The target was a nuclease from Alphaproteobacteria, possibly a single domain of it.

Target sequence: MMRGYVYILCNRKNGALYIGFTKSLYERVQEHKNKANPNSHTAQYDIDRLVYFETYDLIREALRREKQLKDWNRSWKIALIEKDNPEWQEITLDWRDLS

Starting nanobody, numbered sequentially along the chain: QVQLQESGGGLVQAGGSLRLSCTTSGFTLSVLRVSWFRQAPGEEREFVGAISRIFGRTYYADSVKGRFTISRDNAKNTFYLQMNSLKTEDTAVYYCAASHSYGVDPTDEEYYNYWGQGTQVTVSS

Co-folded model of the target and the binder:
């Protein structure tokens, strides 16, 4: 089974937001934190704190959701994060938790 | 393939207490919110309460607030519904359900990807 993930990073509570898609959530978050692409917007603005994600059993559903979320205004994105994570606590992943 | 199994249902007198368990197996990061729903004979299934697995946020239907408590034991992959001050109106089949997203409406059963088979709770007067 190949899963897709849609995720939101921030640099701080109420700060800059980045929405992405990946097949490997743990590795992708580590890439953001290590600035593996130093010319990217997220590397330049230190957007590397994982505060929200969704898991999909089908990659195409994750891609559709990513496009939907990118189309949302900021207040809707913040409401999505804050429904279960009002303090914007960083989610700590372990490589064993994701395949 | 997440699987859910309810247990702990049974017969109890009004005013009594009962604790239901929901044990999950399979990929843990596909179980981000666990909810309890119930269905009485001849009624539509209704939301009882939910818990966010990662953050521990709880949500309850108005009809059960103050009487029911949801908790989790992440080490055992088990979620509990403690039901106190039971009423005959609480008689139903209770289902646990899991969602792979915690940012959606916890009361909307369409967002739950995995369901248990249910456990009967009967409250006698």
């Amino acid at each position: 089974m190949m899963r897709g993930y849609v995720y939101i990073l921030c640099n701080r509570k109420n700060g800059a937001l980045y929405i992405g898609f990946t097949k490997s959530l743990y590795e992708r978050v580590q890439e953001h934190k290590n600035k593996a692409n130093p010319n990217s917007h997220t590397a330049q603005y230190d957007i590397d704190r994982l505060v929200y994600f969704e898991t999909y059993d089908l990659i195409r559903e994750a891609l559709r959701r990513e496009k939907q979320l990118k189309d949302w205004n900021r207040s809707w994105k913040i409401a999505l994060i804050e429904k279960d994570n009002p303090e914007w606590q960083e989610i700590t992943l372990d490589w064993r938790d994701l395949s | 393939q997440v699987q859910l199994q309810e247990s702990g249902g049974g017969l109890v007198q009004a005013g009594g207490s009962l604790r239901l368990s929901c044990t999950t197996s399979g990929f843990t990061l596909s179980v981000l919110r666990v909810s309890w729903f119930r269905q009485a004979p001849g009624e539509e299934r209704e939301f009882v309460g939910a818990i966010s697995r990662i953050f521990g946020r709880t949500y309850y239907a108005d009809s059960v607030k103050g009487r029911f408590t949801i908790s989790r034991d992440n080490a055992k992959n088990t979620f509990y519904l403690q039901m106190n001050s039971l009423k005959t109106e609480d008689t139903a089949v209770y289902y646990c359900a899991a969602s792979h997203s915690y940012g959606v409406d916890p009361t909307d059963e369409e967002y739950y990807n995995y369901w248990g088979q249910g456990t009967q709770v009967t409250v006698s007067s």

All structures and outcomes here were computed from predictions of the binding interface, and none was measured.

The first variant carried Leu29→Gly/Leu32→Ile in the binder's CDR1. Both leucines had rested against the target's Phe53, and Leu29 also reached target Asp97 and Leu98, with a backbone hydrogen bond to Thr55. This variant came out behind the starting design in the prediction. It could not be placed reliably on the target, perhaps because glycine removed a hydrophobic side chain and loosened the loop, though either change could have been responsible.

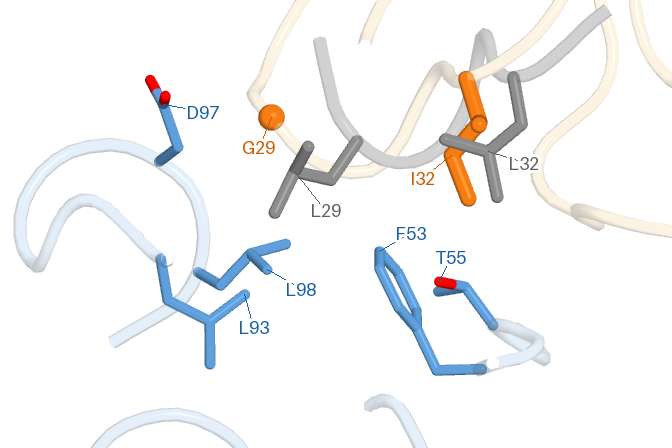
Leu29→Gly/Leu32→Ile, with old side chains in gray, new ones in orange, and target residues including Phe53, Asp97 and Leu98 in blue. Only one of the repeated predictions is pictured each time, with dashes for its possible hydrogen bonds; the text follows the consensus of the predictions, so the two can differ.

Next came His100→Asn/Val104→Pro in CDR3. His100 had hydrogen-bonded to the backbone of target Thr55 and lain against Thr55 and Tyr56, while Val104 only grazed target Lys83. Predicted affinity was about the same, so the starting design remained the incumbent. Asparagine kept the hydrogen bonds but lost Tyr56, and proline still grazed Lys83. The preserved bonds probably explained the tolerance.

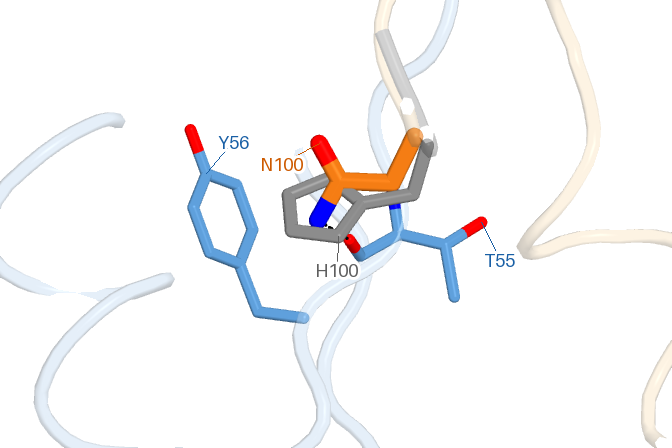
His100→Asn beside target Thr55 and Tyr56.

Phe27→Asp replaced a CDR1 ring that had touched the target's Arg3, Thr55 and Leu98. The change was predicted to weaken binding, and no dependable pose emerged. Aspartate can pair with arginine, but that possibility apparently did not make up for losing a broad nonpolar surface.

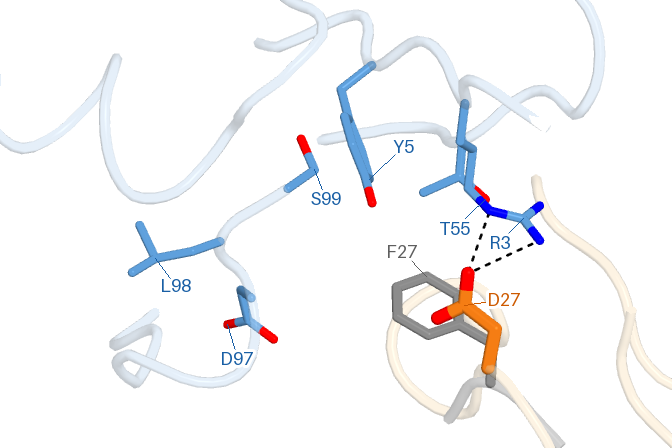
Phe27→Asp among target residues including Arg3, Tyr5, Thr55 and Leu98.

Leu29→Ile altered only the binder leucine that met target Phe53, Asp97 and Leu98. It ranked lower, and its position on the target was uncertain. Isoleucine matches leucine in size and is also hydrophobic, but it branches closer to the backbone, so shape seemed to matter here.

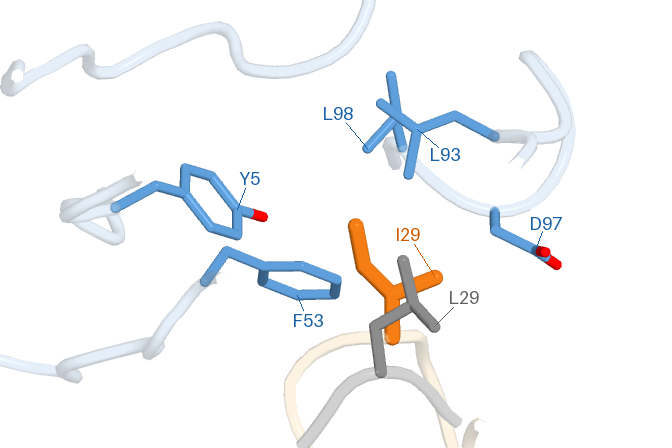
Leu29→Ile with target Tyr5, Phe53, Leu93, Asp97 and Leu98.

Tyr59→Ala/His100→Tyr involved two binder loops. Tyr59, in CDR2, had hydrogen-bonded to target Asp84 and the backbone of Lys83, while His100 bonded to the backbone of target Thr55. The result was a predicted loss, with no trustworthy contacts to inspect. Alanine lacked the reach and hydroxyl for the old bonds, and tyrosine may have fitted poorly at 100, but the two effects could not be separated.

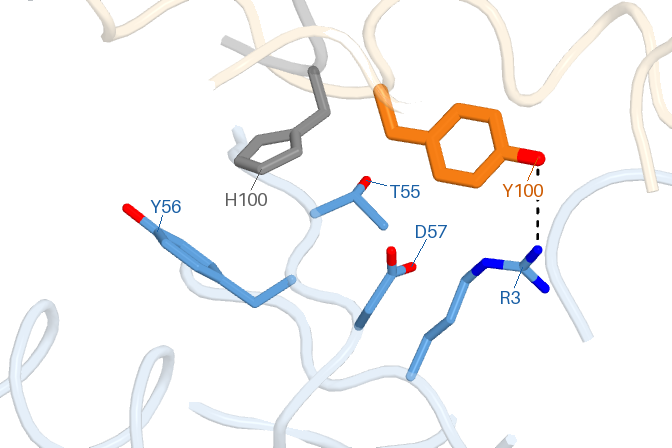
His100→Tyr near target Arg3, Thr55, Tyr56 and Asp57.

Pro106→Glu changed a CDR3 residue that had only brushed the target's Lys83. This variant came out ahead in the prediction and became the incumbent. Glu106 formed a salt bridge with that lysine. The likely reason was that a longer, negatively charged side chain turned a marginal contact into a complementary charge pair.

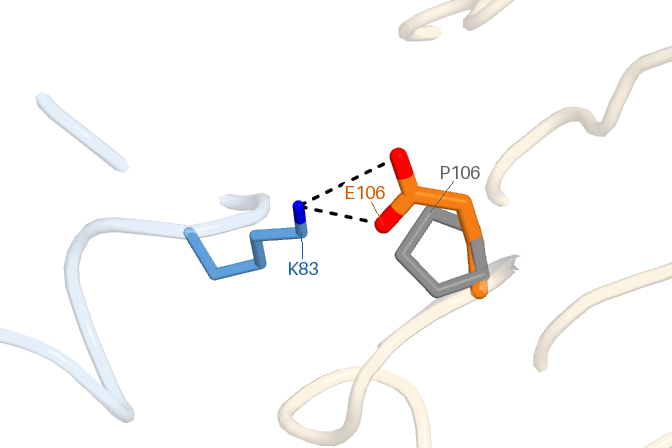
Pro106→Glu next to target Lys83.

With Glu106 carried forward, the next variant added Leu32→Val/Tyr59→Thr. Leu32 had leaned on target Phe53, and Tyr59 had lain along target Lys83, bonding to its backbone and to Asp84. Predicted affinity was lower. Val32 scarcely reached Phe53, and Thr59 made no lasting contact. Elsewhere, binder Ser30 gained contact with target Thr55 and binder Tyr102 packed against Phe53, but binder Phe27 lost target Tyr5, Thr55 and Leu98. Both replacements were probably too short, and the interface appeared to shift.

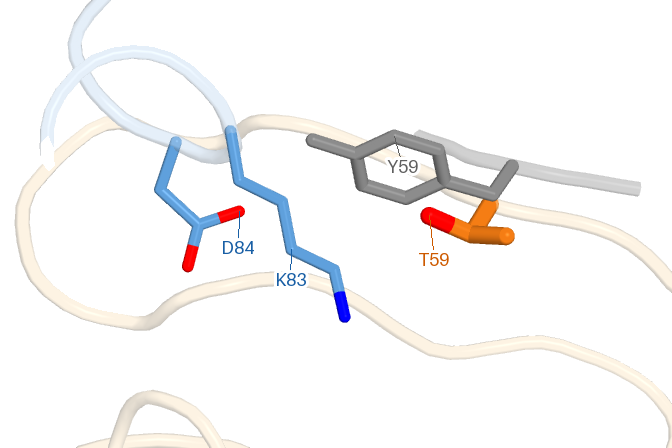
Tyr59→Thr with target Lys83 and Asp84.

Phe55→Val exchanged the CDR2 ring that had covered target Asp84, Asn85 and Ile91. It ranked far lower than the incumbent, and the model found no convincing way to seat it. Valine kept the position hydrophobic, but presumably was too small to span the same patch.

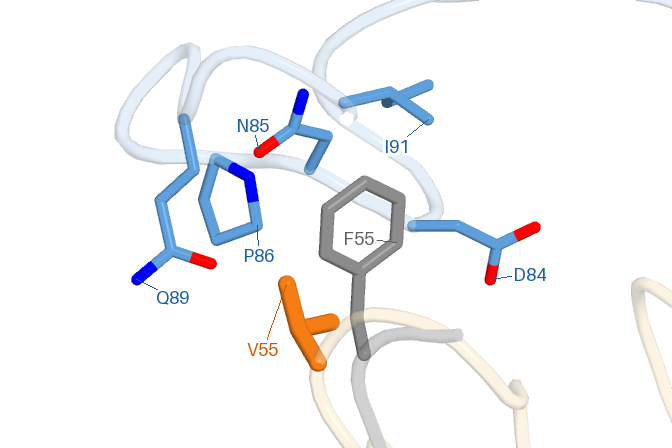
Phe55→Val facing target Asp84, Asn85, Pro86, Gln89 and Ile91.

Phe55→His put a different side chain at that same contact with target Asp84, Asn85 and Ile91. The predicted loss was large, and the binding arrangement was again unresolved. Histidine is aromatic but smaller and more polar than phenylalanine, which suggested that a flat ring alone was not enough.

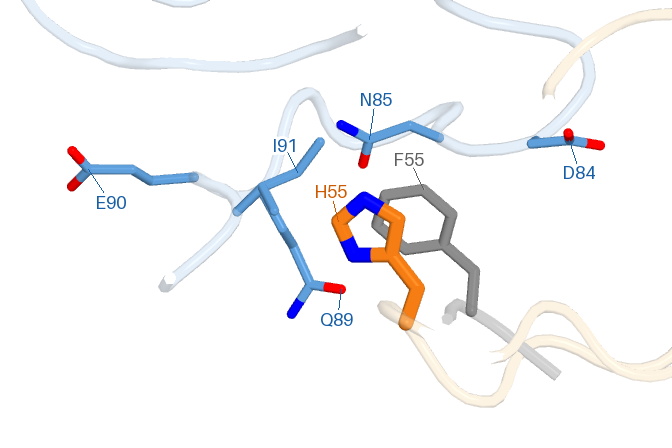
Phe55→His facing target Asp84, Asn85, Gln89, Glu90 and Ile91.

Thr28→Val/Ser101→Asn followed. Thr28, in CDR1, had made only glancing contact with target Asp97, while Ser101, in CDR3, had hydrogen-bonded to target Tyr52 and Glu54 and packed against the latter. The prediction was essentially level, and the incumbent stayed. Val28 had no steady partner, and Asn101 touched Glu54 without the hydrogen bonds. Those bonds therefore seemed dispensable, unless the two changes offset each other.

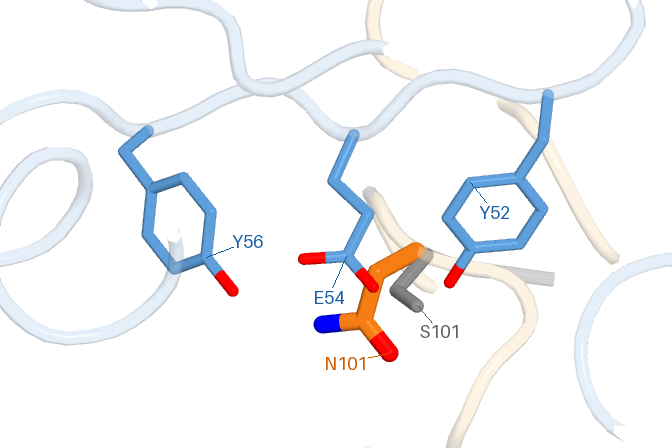
Ser101→Asn alongside target Tyr52, Glu54 and Tyr56.

Phe27→Tyr/Ser101→Tyr introduced two tyrosines into the binder. In the incumbent, Phe27 sat among target Arg3, Tyr5, Thr55, Leu98 and Ser99, and Ser101 bonded to target Tyr52 and Glu54. The pair was predicted to weaken binding and gave no reliable complex. The added hydroxyl at 27 or the much greater bulk at 101 could have interfered, but there were no contacts to settle which.

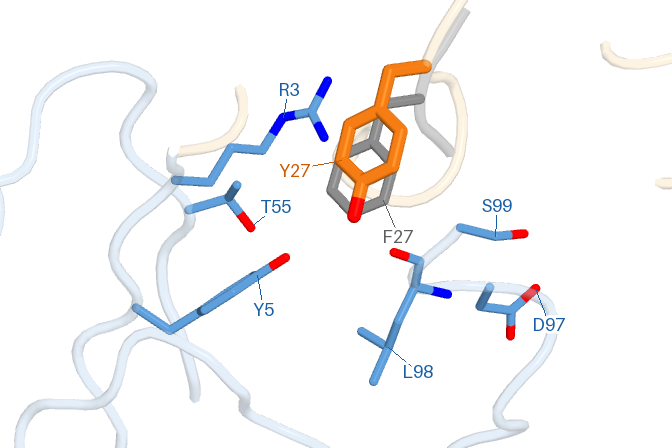
Phe27→Tyr, laid onto the earlier design's pose, with target residues including Arg3, Tyr5, Thr55 and Leu98.

Phe27→Trp/Leu29→Val changed that same CDR1 ring together with the leucine that touched target Phe53, Asp97 and Leu98 and bonded to Thr55. It ranked about even with the incumbent and was not kept. Trp27 retained target Arg3, Tyr5 and Thr55, trading Leu98 and Ser99 for Tyr56 and Asp57, while Val29 held only Leu98. Binder Ser30 picked up target Thr55, binder Arg57 lost target Pro86, and binder Ser101 lost its hydrogen bonds. The larger ring may have compensated for its smaller neighbour.

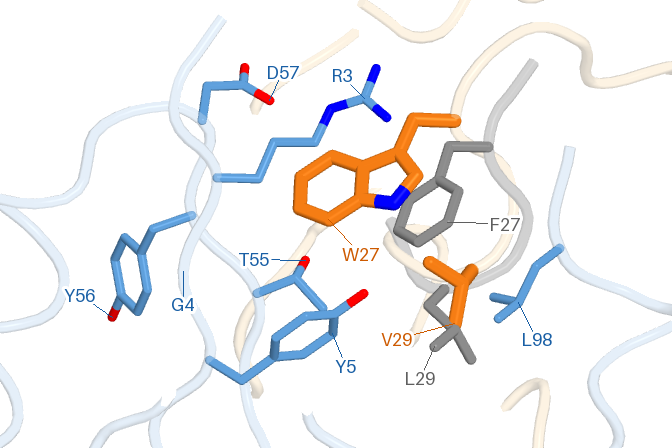
Phe27→Trp/Leu29→Val among target residues including Arg3, Tyr5, Thr55, Tyr56, Asp57 and Leu98.

Phe55→Ile/Ser101→Leu placed aliphatic side chains where the binder's ring had met target Asp84, Asn85 and Ile91 and its serine had bonded to target Tyr52 and Glu54. This variant fell far behind in the prediction, without a credible pose. Losing the phenyl ring was a plausible cause, given the single changes at 55, although Leu101 may have contributed.

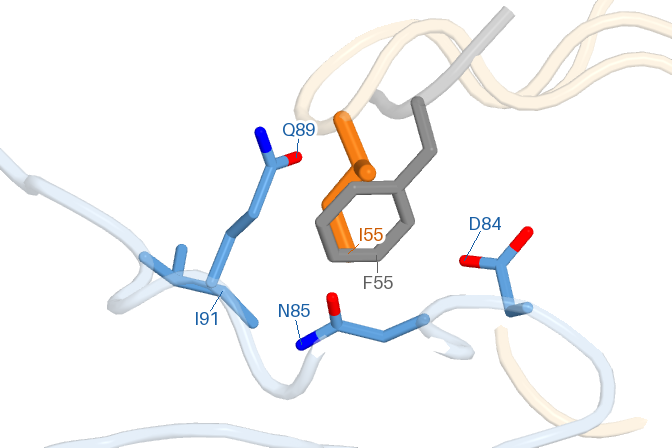
Phe55→Ile near target Asp84, Asn85, Gln89 and Ile91.

Then came His100→Asn/Tyr102→Gln in CDR3. His100 had engaged target Thr55 and Tyr56, while Tyr102 had pressed against target Tyr52 and Asp84 and hydrogen-bonded to the backbone of Phe53. The pair brought a predicted gain and was carried forward. Both new amides preserved the bonds to the target backbone, although Asn100 gave up Tyr56 and Gln102 gave up Asp84. The contacts did not explain the gain. Asn100 had appeared earlier in a neutral variant, which hinted at a role for the slimmer glutamine, but that change was never tested alone.

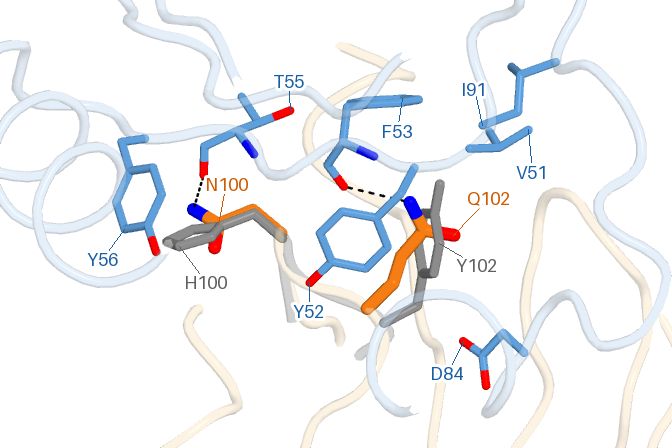
His100→Asn/Tyr102→Gln with target residues including Tyr52, Phe53, Thr55, Tyr56 and Asp84.

Phe55→Glu/Asn100→Tyr was made from this new incumbent. Binder Phe55 still lay over target Asp84, Asn85 and Ile91, and binder Asn100 bonded to the backbone of target Thr55. Predicted affinity was far lower, and the nanobody had no well-defined placement. Glutamate probably sacrificed packing while bringing a negative charge near Asp84. Tyrosine at 100 had also featured in an earlier loss and could have added to this one.

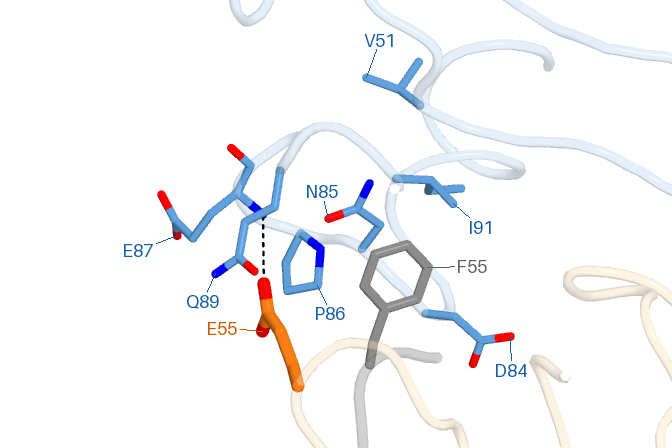
Phe55→Glu amid target residues including Asp84, Asn85, Glu87 and Ile91.

Asn100→His/Ser101→Thr restored the binder's original histidine and added a methyl group next door. Asn100 had bonded to and touched target Thr55, while Ser101 by now only skimmed target Glu54. The variant ranked higher and became the incumbent. His100 kept the backbone bonds and regained target Tyr56, and Thr101 settled against Glu54. Fuller packing along this target strand was the likely reason, though neither change could be credited alone.

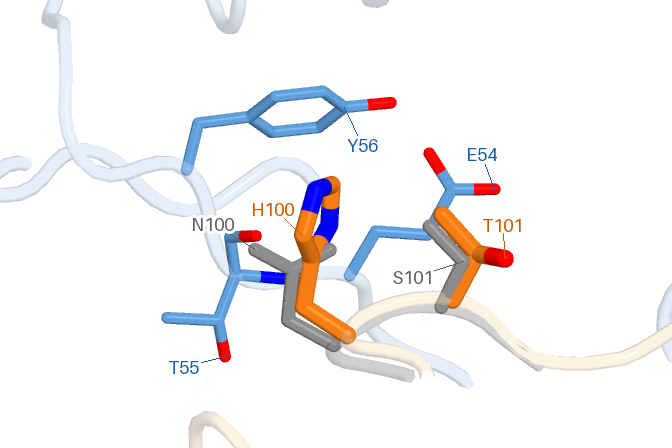
Asn100→His/Ser101→Thr along target Glu54, Thr55 and Tyr56.

That variant was the best design overall, differing from the start by Ser101→Thr/Tyr102→Gln/Pro106→Glu, all in CDR3. It came out far ahead of the start in the prediction, with moderate confidence in the modelled interface.

Final sequence: QVQLQESGGGLVQAGGSLRLSCTTSGFTLSVLRVSWFRQAPGEEREFVGAISRIFGRTYYADSVKGRFTISRDNAKNTFYLQMNSLKTEDTAVYYCAASHTQGVDETDEEYYNYWGQGTQVTVSS

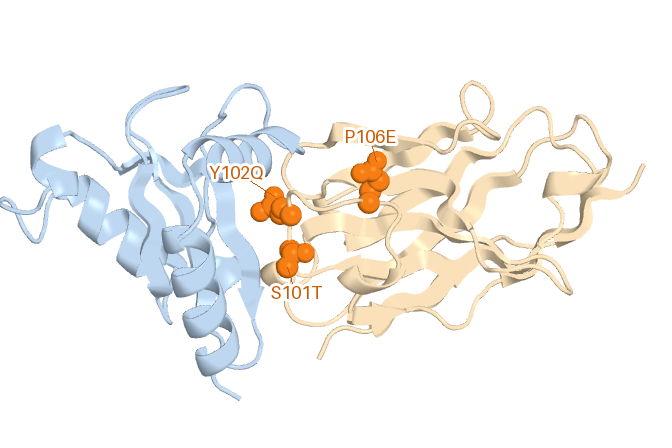
The whole final complex, with the target in pale blue, the binder in pale orange, and side chains that differ from the start as orange spheres.

Taken together, the predictions favored a binder with hydrophobic anchors in CDR1 and CDR2. The clearest preference was phenylalanine at binder position 55, against target Asp84, Asn85 and Ile91. In CDR1 they favored a large aromatic ring at 27, near target Arg3 and Tyr5, and leucines at 29 and 32, against target Phe53. Tryptophan at 27 with valine at 29 was tolerated as a pair.

Along the target strand from Tyr52 to Tyr56, the predictions favored backbone hydrogen bonding and close packing, best supplied by the binder's His100, Thr101 and Gln102 together. Around target Lys83 and Asp84, they favored complementary polar groups: binder Glu106 paired with the lysine, binder Tyr59 bonded to both residues, and binder Arg33, which was never varied, paired with the aspartate.

What the predictions disfavored most was a smaller aliphatic, polar or acidic replacement for binder Phe55, followed by aspartate at 27 or isoleucine at 29. Glycine at 29, isoleucine or valine at 32, short side chains at 59, tyrosine at 27, 100 or 101, and leucine at 101 also warranted caution, though each appeared only in a paired change.